Mutating a nanobody against the arginine repressor

The target is the arginine repressor from Eggerthellaceae: MKKRMQRHDIIREIVRDNEIRTQRELASKLQAKGHECTQATISRDITDMGLLKSSEGIYVLPEDMRLHHMVAELVEEVYTAGYLVVVRTFPGGAAGVAGSIDNAGLVGSLGTVAGDNTIMIAARTPEDAESIREILDGLRRHRS

The starting binder, a nanobody numbered sequentially along its chain, is: EVQLVESGGGLVQAGGSLRLSCVASGIFPSPYNGAWYRQPPGNERDWVATIFRSYKLYADSVKGRFTVSRDNAKNTLYLQMNSLEPEDTATYYCWDSGGSIWGQGTLVTVSS

Co-folded model of the target and the binder:
């Protein structure tokens, strides 16, 4: 249990920091971090973590894929105001988008409040707010 | 305060390649997203590319020709530009998630 959770955290880091296209690439990165695993173990971890390949053939975490999908489909504009990120969505879209933002665990996000078409994200610093805005604008501009 | 220094620009013939670098000074609490923007002469600053976790996202005008990447250990963001065209002429700016100010930029001139 704890060893699997520790390995899954390392896989999460690897997948987020690299373009992992194959299980062999994942195995190589795990070995570099001191985790030598069989191919069967890695295949099982991929299934258990819900890793899927994007349209570009790269392994993506389910929460990151959902964030991208929700932002690309529903977000109209993103602004900053000091410590706040203000997200404008399609009518009725804010709650779902805010949930995907919370689940993705964006660095510097303390939490969100959603109305019908507007989300307020509380950021730890104004720099974190601008970072979050850039992420959301990048995801919003890119439609798959 | 974090500062960004872009480099790698220059004069290149159409069809050529350049690799831009952006080095962030200072300490970040965690891995960051990164972005590249460009400002063509006399025009507004345009978005070029964003890197966020496993996603690399590109403006339609550069997709297939440009590749964004990062080396978190060196706090460095890269933009590999291939098959350059005269319309790619611009000052290129990076945007590291930990920085609140733009760097000075690096000029890329693509001649026909």
């Amino acid at each position: 249990m704890k060893k699997r959770m520790q390995r899954h955290d390392i896989i999460r880091e690897i997948v987020r920091d690299n373009e992992i296209r194959t299980q062999r690439e994942l195995a190589s990165k795990l070995q570099a971090k001191g985790h030598e695993c069989t191919q069967a173990t890695i295949s099982r971890d991929i299934t258990d973590m819900g890793l899927l390949k994007s349209s570009e053939g790269i392994y993506v975490l389910p929460e990151d894929m959902r964030l991208h999908h929700m932002v690309a489909e529903l977000v109209e504009e993103v602004y900053t105001a000091g410590y706040l990120v203000v997200v404008r969505t399609f009518p009725g879209g804010a709650a779902g988008v805010a949930g995907s933002i919370d689940n993705a665990g964006l660095v510097g996000s303390l939490g969100t409040v959603a109305g019908d078409n507007t989300i307020m994200i509380a950021a730890r610093t104004p720099e974190d707010a601008e970072s979050i805005r850039e992420i959301l604008d990048g995801l919003r501009r890119h439609r798959s | 305060e974090v500062q960004l220094v872009e480099s790698g620009g220059g004069l290149v013939q159409a069809g050529g390649s350049l690799r831009l670098s952006c080095v962030a000074s200072g300490i970040f609490p965690s891995p960051y997203n990164g972005a590249w923007y460009r400002q063509p002469p006399g025009n507004e600053r345009d978005w070029v590319a964003t890197i966020f976790r496993s996603y690399k996202l590109y403006a339609d005008s550069v997709k297939g020709r440009f590749t964004v990447s990062r080396d978190n250990a060196k706090n460095t963001l890269y933009l590999q530009m291939n098959s350059l065209e005269p319309e790619d002429t611009a000052t290129y700016y990076c945007w590291d998630s930990g920085g609140s100010i733009w760097g000075q930029g690096t000029l890329v001139t693509v001649s026909s």

Every structure and binding outcome here is computed, not measured.

Step 1. Binder R53, in CDR2, forms a salt bridge with target D64, hydrogen-bonds to the backbone of target A104 and G105, and lies against the like-charged target R16. Does R53N damage binding?

Prediction: It does, severely. No reliable bound arrangement emerges. Asparagine is probably too short, and lacks the charge, to replace arginine. The starting design remains the incumbent, the best so far.

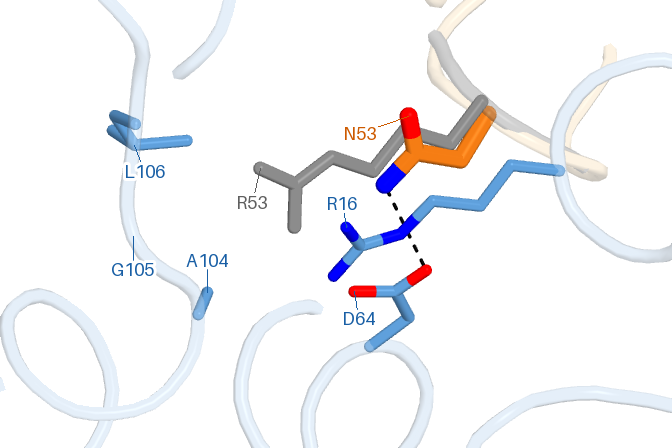
R53N near target R16, D64 and G105, with the old side chain gray, the new one orange and target residues blue. Only one of the repeated predictions is pictured each time, with dashes for its possible hydrogen bonds; only those that persist from model to model count as bonds in the text.

Step 2. R53L swaps the same salt-bridging arginine for leucine. Does this variant hold onto the target as well as before?

Prediction: No, far less well. Its placement is also uncertain. Leucine's side chain offers neither charge nor hydrogen bonds, which likely matters at this polar site.

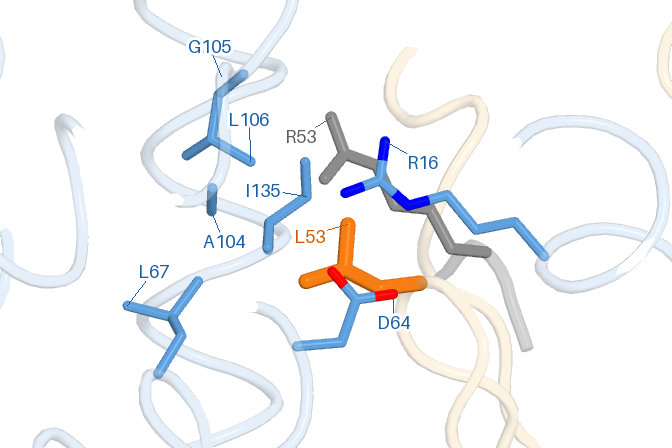
R53L beside target D64, L67 and L106.

Step 3. Binder S97, in CDR3, grazes target S131. Does S97V weaken or strengthen the association?

Prediction: It weakens it. Valine also just grazes target S131, while binder A35 and W47 lose contact with target E134 and R141, respectively. The local contacts offer no explanation.

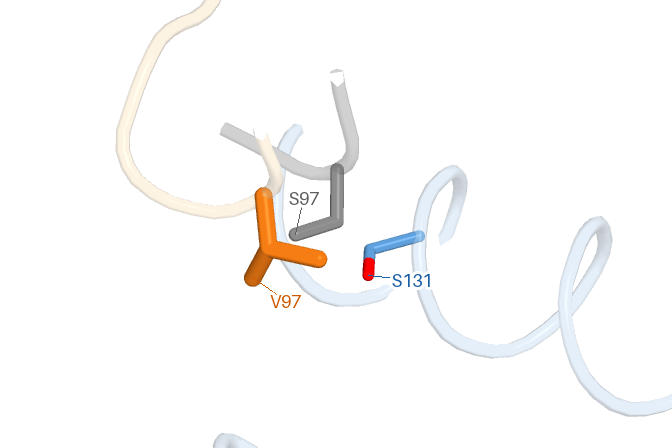
S97V beside target S131.

Step 4. P31S, Y55S and G98D come together. Binder P31 brushes target D17, binder Y55 rests on target V60, D64 and H68, and binder G98 has no lasting contact. Which binds more tightly, variant or incumbent?

Prediction: The incumbent. Binder S31, S55 and D98 only skim target D17, L139 and V107, respectively. Losing the tyrosine ring is a plausible cause, though this step cannot isolate it.

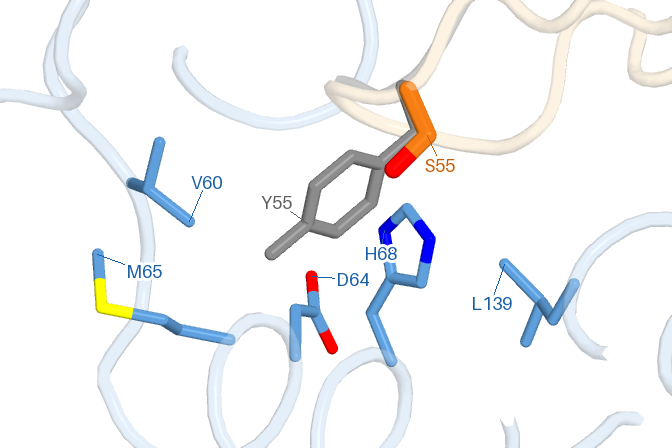
Y55S near target V60, D64 and H68.

Step 5. R53K puts lysine in place of the arginine that links target D64 with the target backbone. Does binding drop?

Prediction: Yes, steeply, and the binder finds no dependable position. Positive charge alone seems insufficient. Arginine's flat, branched tip can donate hydrogen bonds to partners spread too widely for one amine.

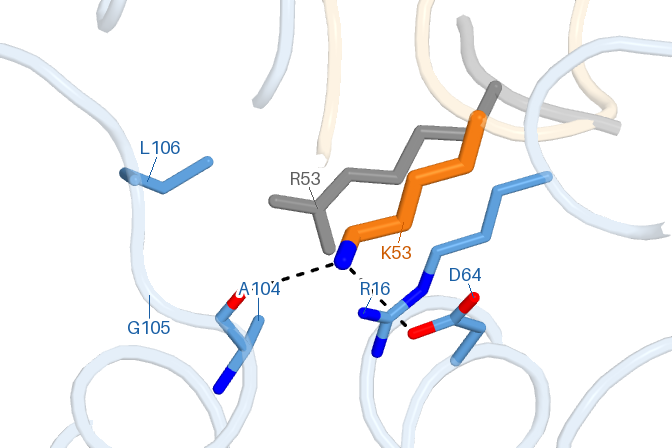
R53K near target D64, A104 and G105.

Step 6. Binder S54 lightly touches target V15, R16 and the strand from I58 to V60. Binder W95 lies against target E130 and E134, and binder S100 against target E127. Do S54R, W95F and S100F together damage binding?

Prediction: They do; binding suffers greatly. The binder shifts, its R54 meeting target R16 and V60. Its F100 rests on target E127, which its F95 only grazes. Charge repulsion and lost tryptophan contacts may both contribute.

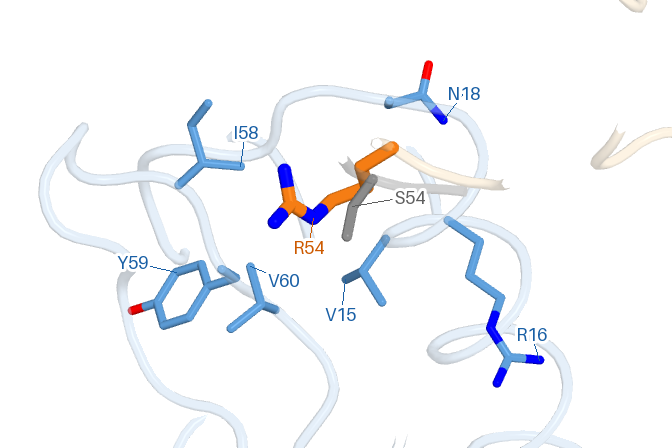
S54R near target V15, R16 and V60.

Step 7. P29L, R53N and Y55L alter a proline with no stable contact, the arginine paired with target D64, and the tyrosine on target V60, D64 and H68. Does the variant hold on as well as before?

Prediction: No, much less well. Binder N53 hydrogen-bonds to target D64, binder L55 meets target M65 and H68, and binder L29 stays free. The missing salt bridge and backbone bonds probably matter, since R53N alone also fares badly.

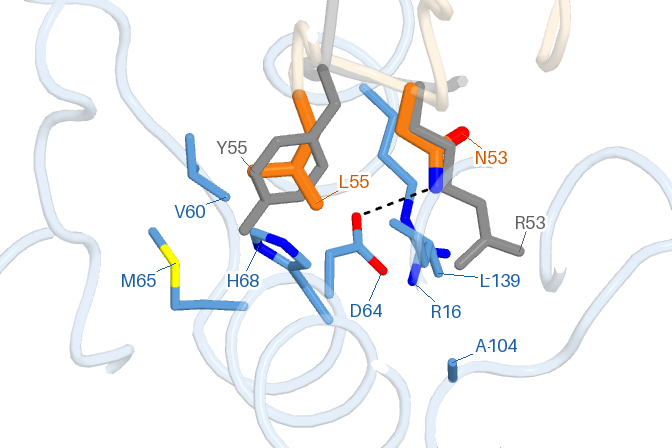
Y55L and R53N near target R16, D64, M65 and H68.

Step 8. Binder T50, in CDR2, makes glancing contact with target E134 and G138. Does T50A weaken or strengthen the association?

Prediction: It weakens it. Alanine keeps no regular contact, and the binder shifts, taking its Y55 off target V60. Threonine may help position the loop.

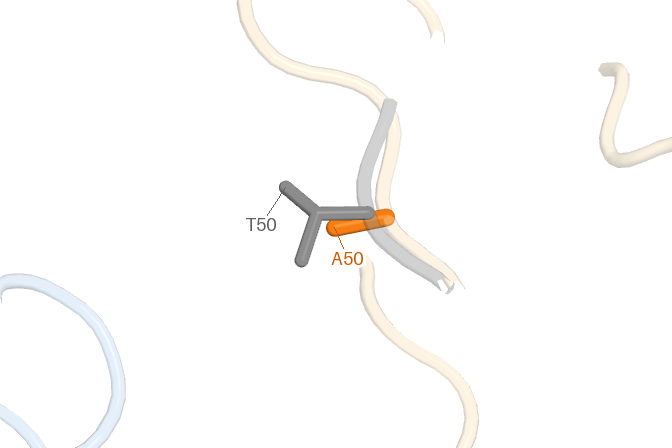
T50A, with the old binder superimposed on the new pose.

Step 9. Binder P31, in CDR1, only brushes target D17. Which binds more tightly, the P31L variant or the incumbent?

Prediction: The variant, which becomes the incumbent, so P31L carries forward. Leucine itself has no lasting contact, but the binder resettles. Its Y32 meets target V107, its W47 moves from target R141 to E134, and its Y55 hydrogen-bonds to target H68, while some packing elsewhere is lost. Removing proline's backbone constraint may let the loop fit better.

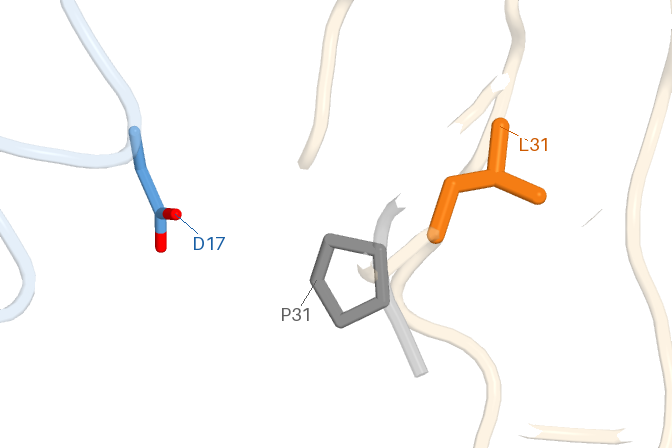
P31L beside target D17.

Step 10. R53G removes the side chain that still engages target D64, A104 and G105. Does binding drop?

Prediction: Yes, sharply. The binder cannot be placed reliably, suggesting that the new incumbent also depends on this arginine.

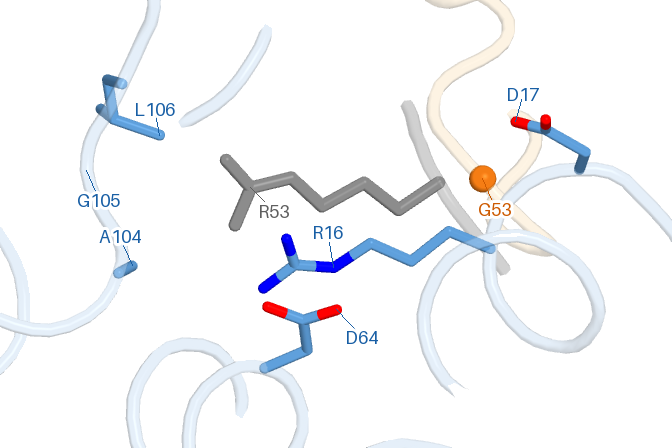
R53G overlaid on the earlier pose, near target R16, D64 and G105.

Step 11. Binder N33, in CDR1, now only skims target V107 and I135. Does N33S damage binding?

Prediction: It does, badly. Serine still skims target I135. Despite gains elsewhere, binder F52 loses target L67 and L139, and binder Y55 loses its hydrogen bond to target H68. The smaller residue may act indirectly, by changing how CDR2 sits.

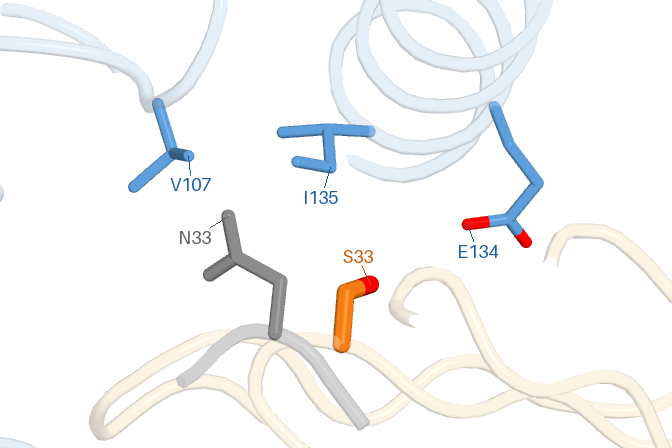
N33S near target V107, E134 and I135.

Step 12. Binder Y55, in CDR2, now spans target V60, D64, H68, L139 and H142, with a hydrogen bond to H68. Does the Y55T variant hold on as well as before?

Prediction: No, far less well. Threonine hardly reaches target H68 and L139, and the binder shifts, its Y32 leaving target V107. A short side chain apparently cannot cover this broad patch.

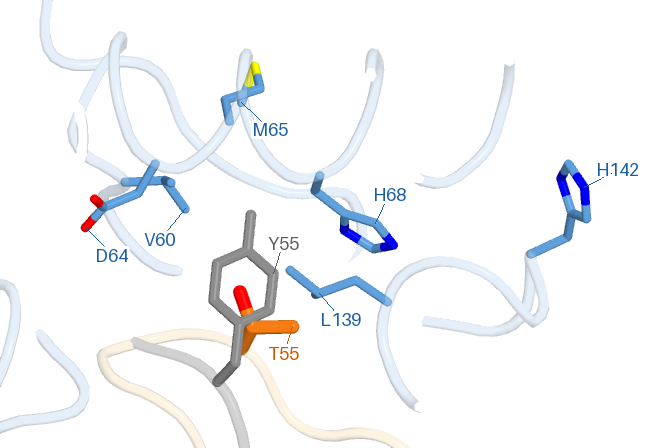
Y55T near target V60, H68 and L139.

Step 13. Binder F52 nestles among target L67, L106, I135 and L139. Binder S54 touches target V60 and hydrogen-bonds to the backbone of target V15, while binder K56 forms a salt bridge with target E19. Do F52V, S54F and K56Y together weaken or strengthen the association?

Prediction: They weaken it greatly, leaving no trustworthy complex. Reduced hydrophobic filling, crowding and a lost charge pair are all possible causes that cannot be separated here.

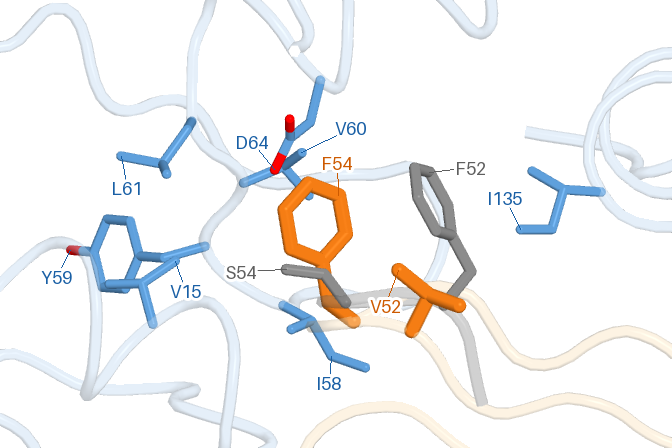
F52V and S54F overlaid on the earlier pose, near target V15, V60 and I135.

Step 14. Binder L57, in CDR2, lies along target I135, G138, L139 and H142. Which binds more tightly, the L57I variant or the incumbent?

Prediction: The incumbent. Isoleucine retains only target G138 and H142, and the binder shifts, losing hydrogen bonds from its S54 and Y55. Branching nearer the backbone may suit the target helix less well in this arrangement.

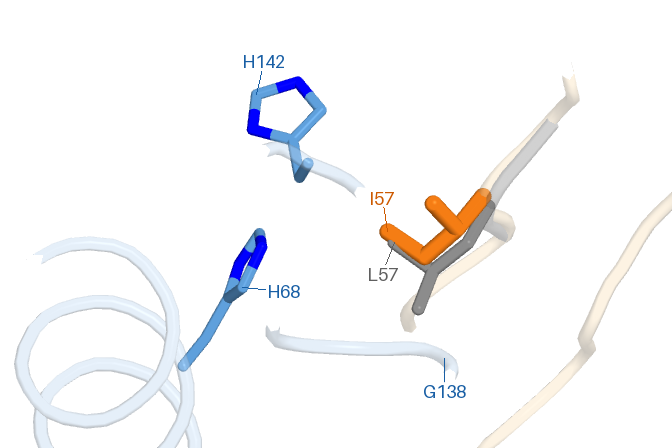
L57I near target H68, G138 and H142, with the old binder superimposed on the new pose.

Step 15. Y55F keeps the ring but removes the hydroxyl from the tyrosine that hydrogen-bonds to target H68. Does binding drop?

Prediction: Yes, though less than with threonine. Phenylalanine stays against target D64, H68 and L139, but loses the hydrogen bond along with target V60 and H142. Both ring and hydroxyl appear useful.

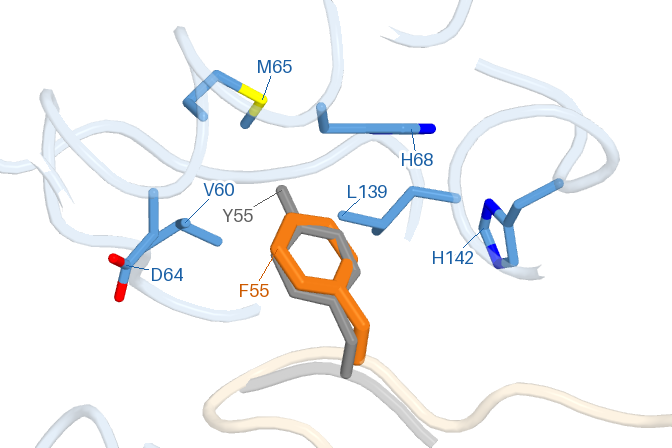
Y55F near target D64, H68 and L139.

Step 16. Binder N33 skims target V107 and I135, binder L57 lies along target I135, G138, L139 and H142, and the backbone of binder S97 hydrogen-bonds to target R124. Do N33Y, L57I and S97A together damage binding?

Prediction: They don't; binding improves, and all three carry forward. The binder shifts, and its Y33 rests on target I135 and hydrogen-bonds to target H142. Binder I57 meets target H68, R143 and S144. Binder A97 touches target I135 and makes a backbone hydrogen bond to target S131. The binder's framework residues Y37 and W47 trade target E134 for hydrogen bonds to H142. Because L57I alone is unfavorable, its effect probably depends on its companions or is outweighed by them. No single mutation can take the credit.

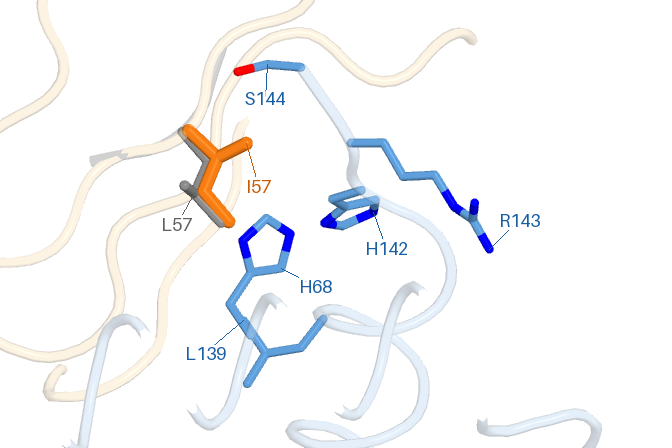
L57I near target H68, R143 and S144, with the old binder superimposed on the new pose.

The best design carries P31L, N33Y, L57I and S97A and is predicted to bind far better than the start: EVQLVESGGGLVQAGGSLRLSCVASGIFPSLYYGAWYRQPPGNERDWVATIFRSYKIYADSVKGRFTVSRDNAKNTLYLQMNSLEPEDTATYYCWDAGGSIWGQGTLVTVSS

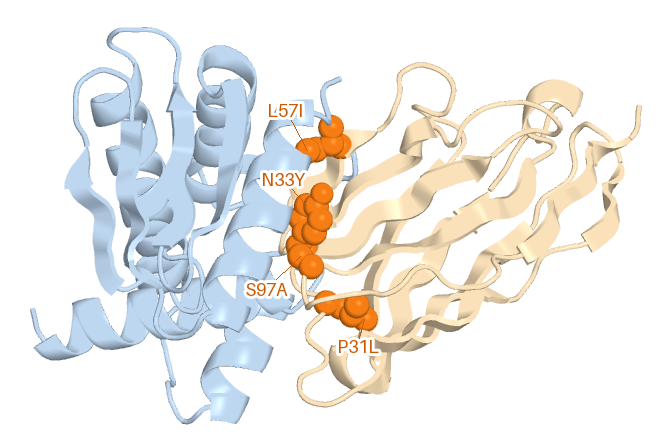
The whole final complex, with the target pale blue, the binder pale orange and the mutated side chains as orange spheres.

Against this target, the predictions favor an interface built around binder CDR2. They call for arginine at 53, joining target D64 to the backbone of target A104 and G105, and tyrosine at 55, offering a ring and a hydrogen bond to target H68. The best design also keeps F52 in the target's hydrophobic patch, a small polar S54 against the target backbone, K56 paired with target E19 and E56, and, in CDR3, W95 beside target E134, although these are mutated only in groups.

Around that core, the predictions favor leucine over proline at binder position 31, and binder Y33, I57 and A97 as a set, engaging target I135 and the target's tail from H142 to S144. They disfavor replacing binder R53, even with lysine, shrinking binder N33, T50 or Y55, placing valine at 97, and making L57I on its own.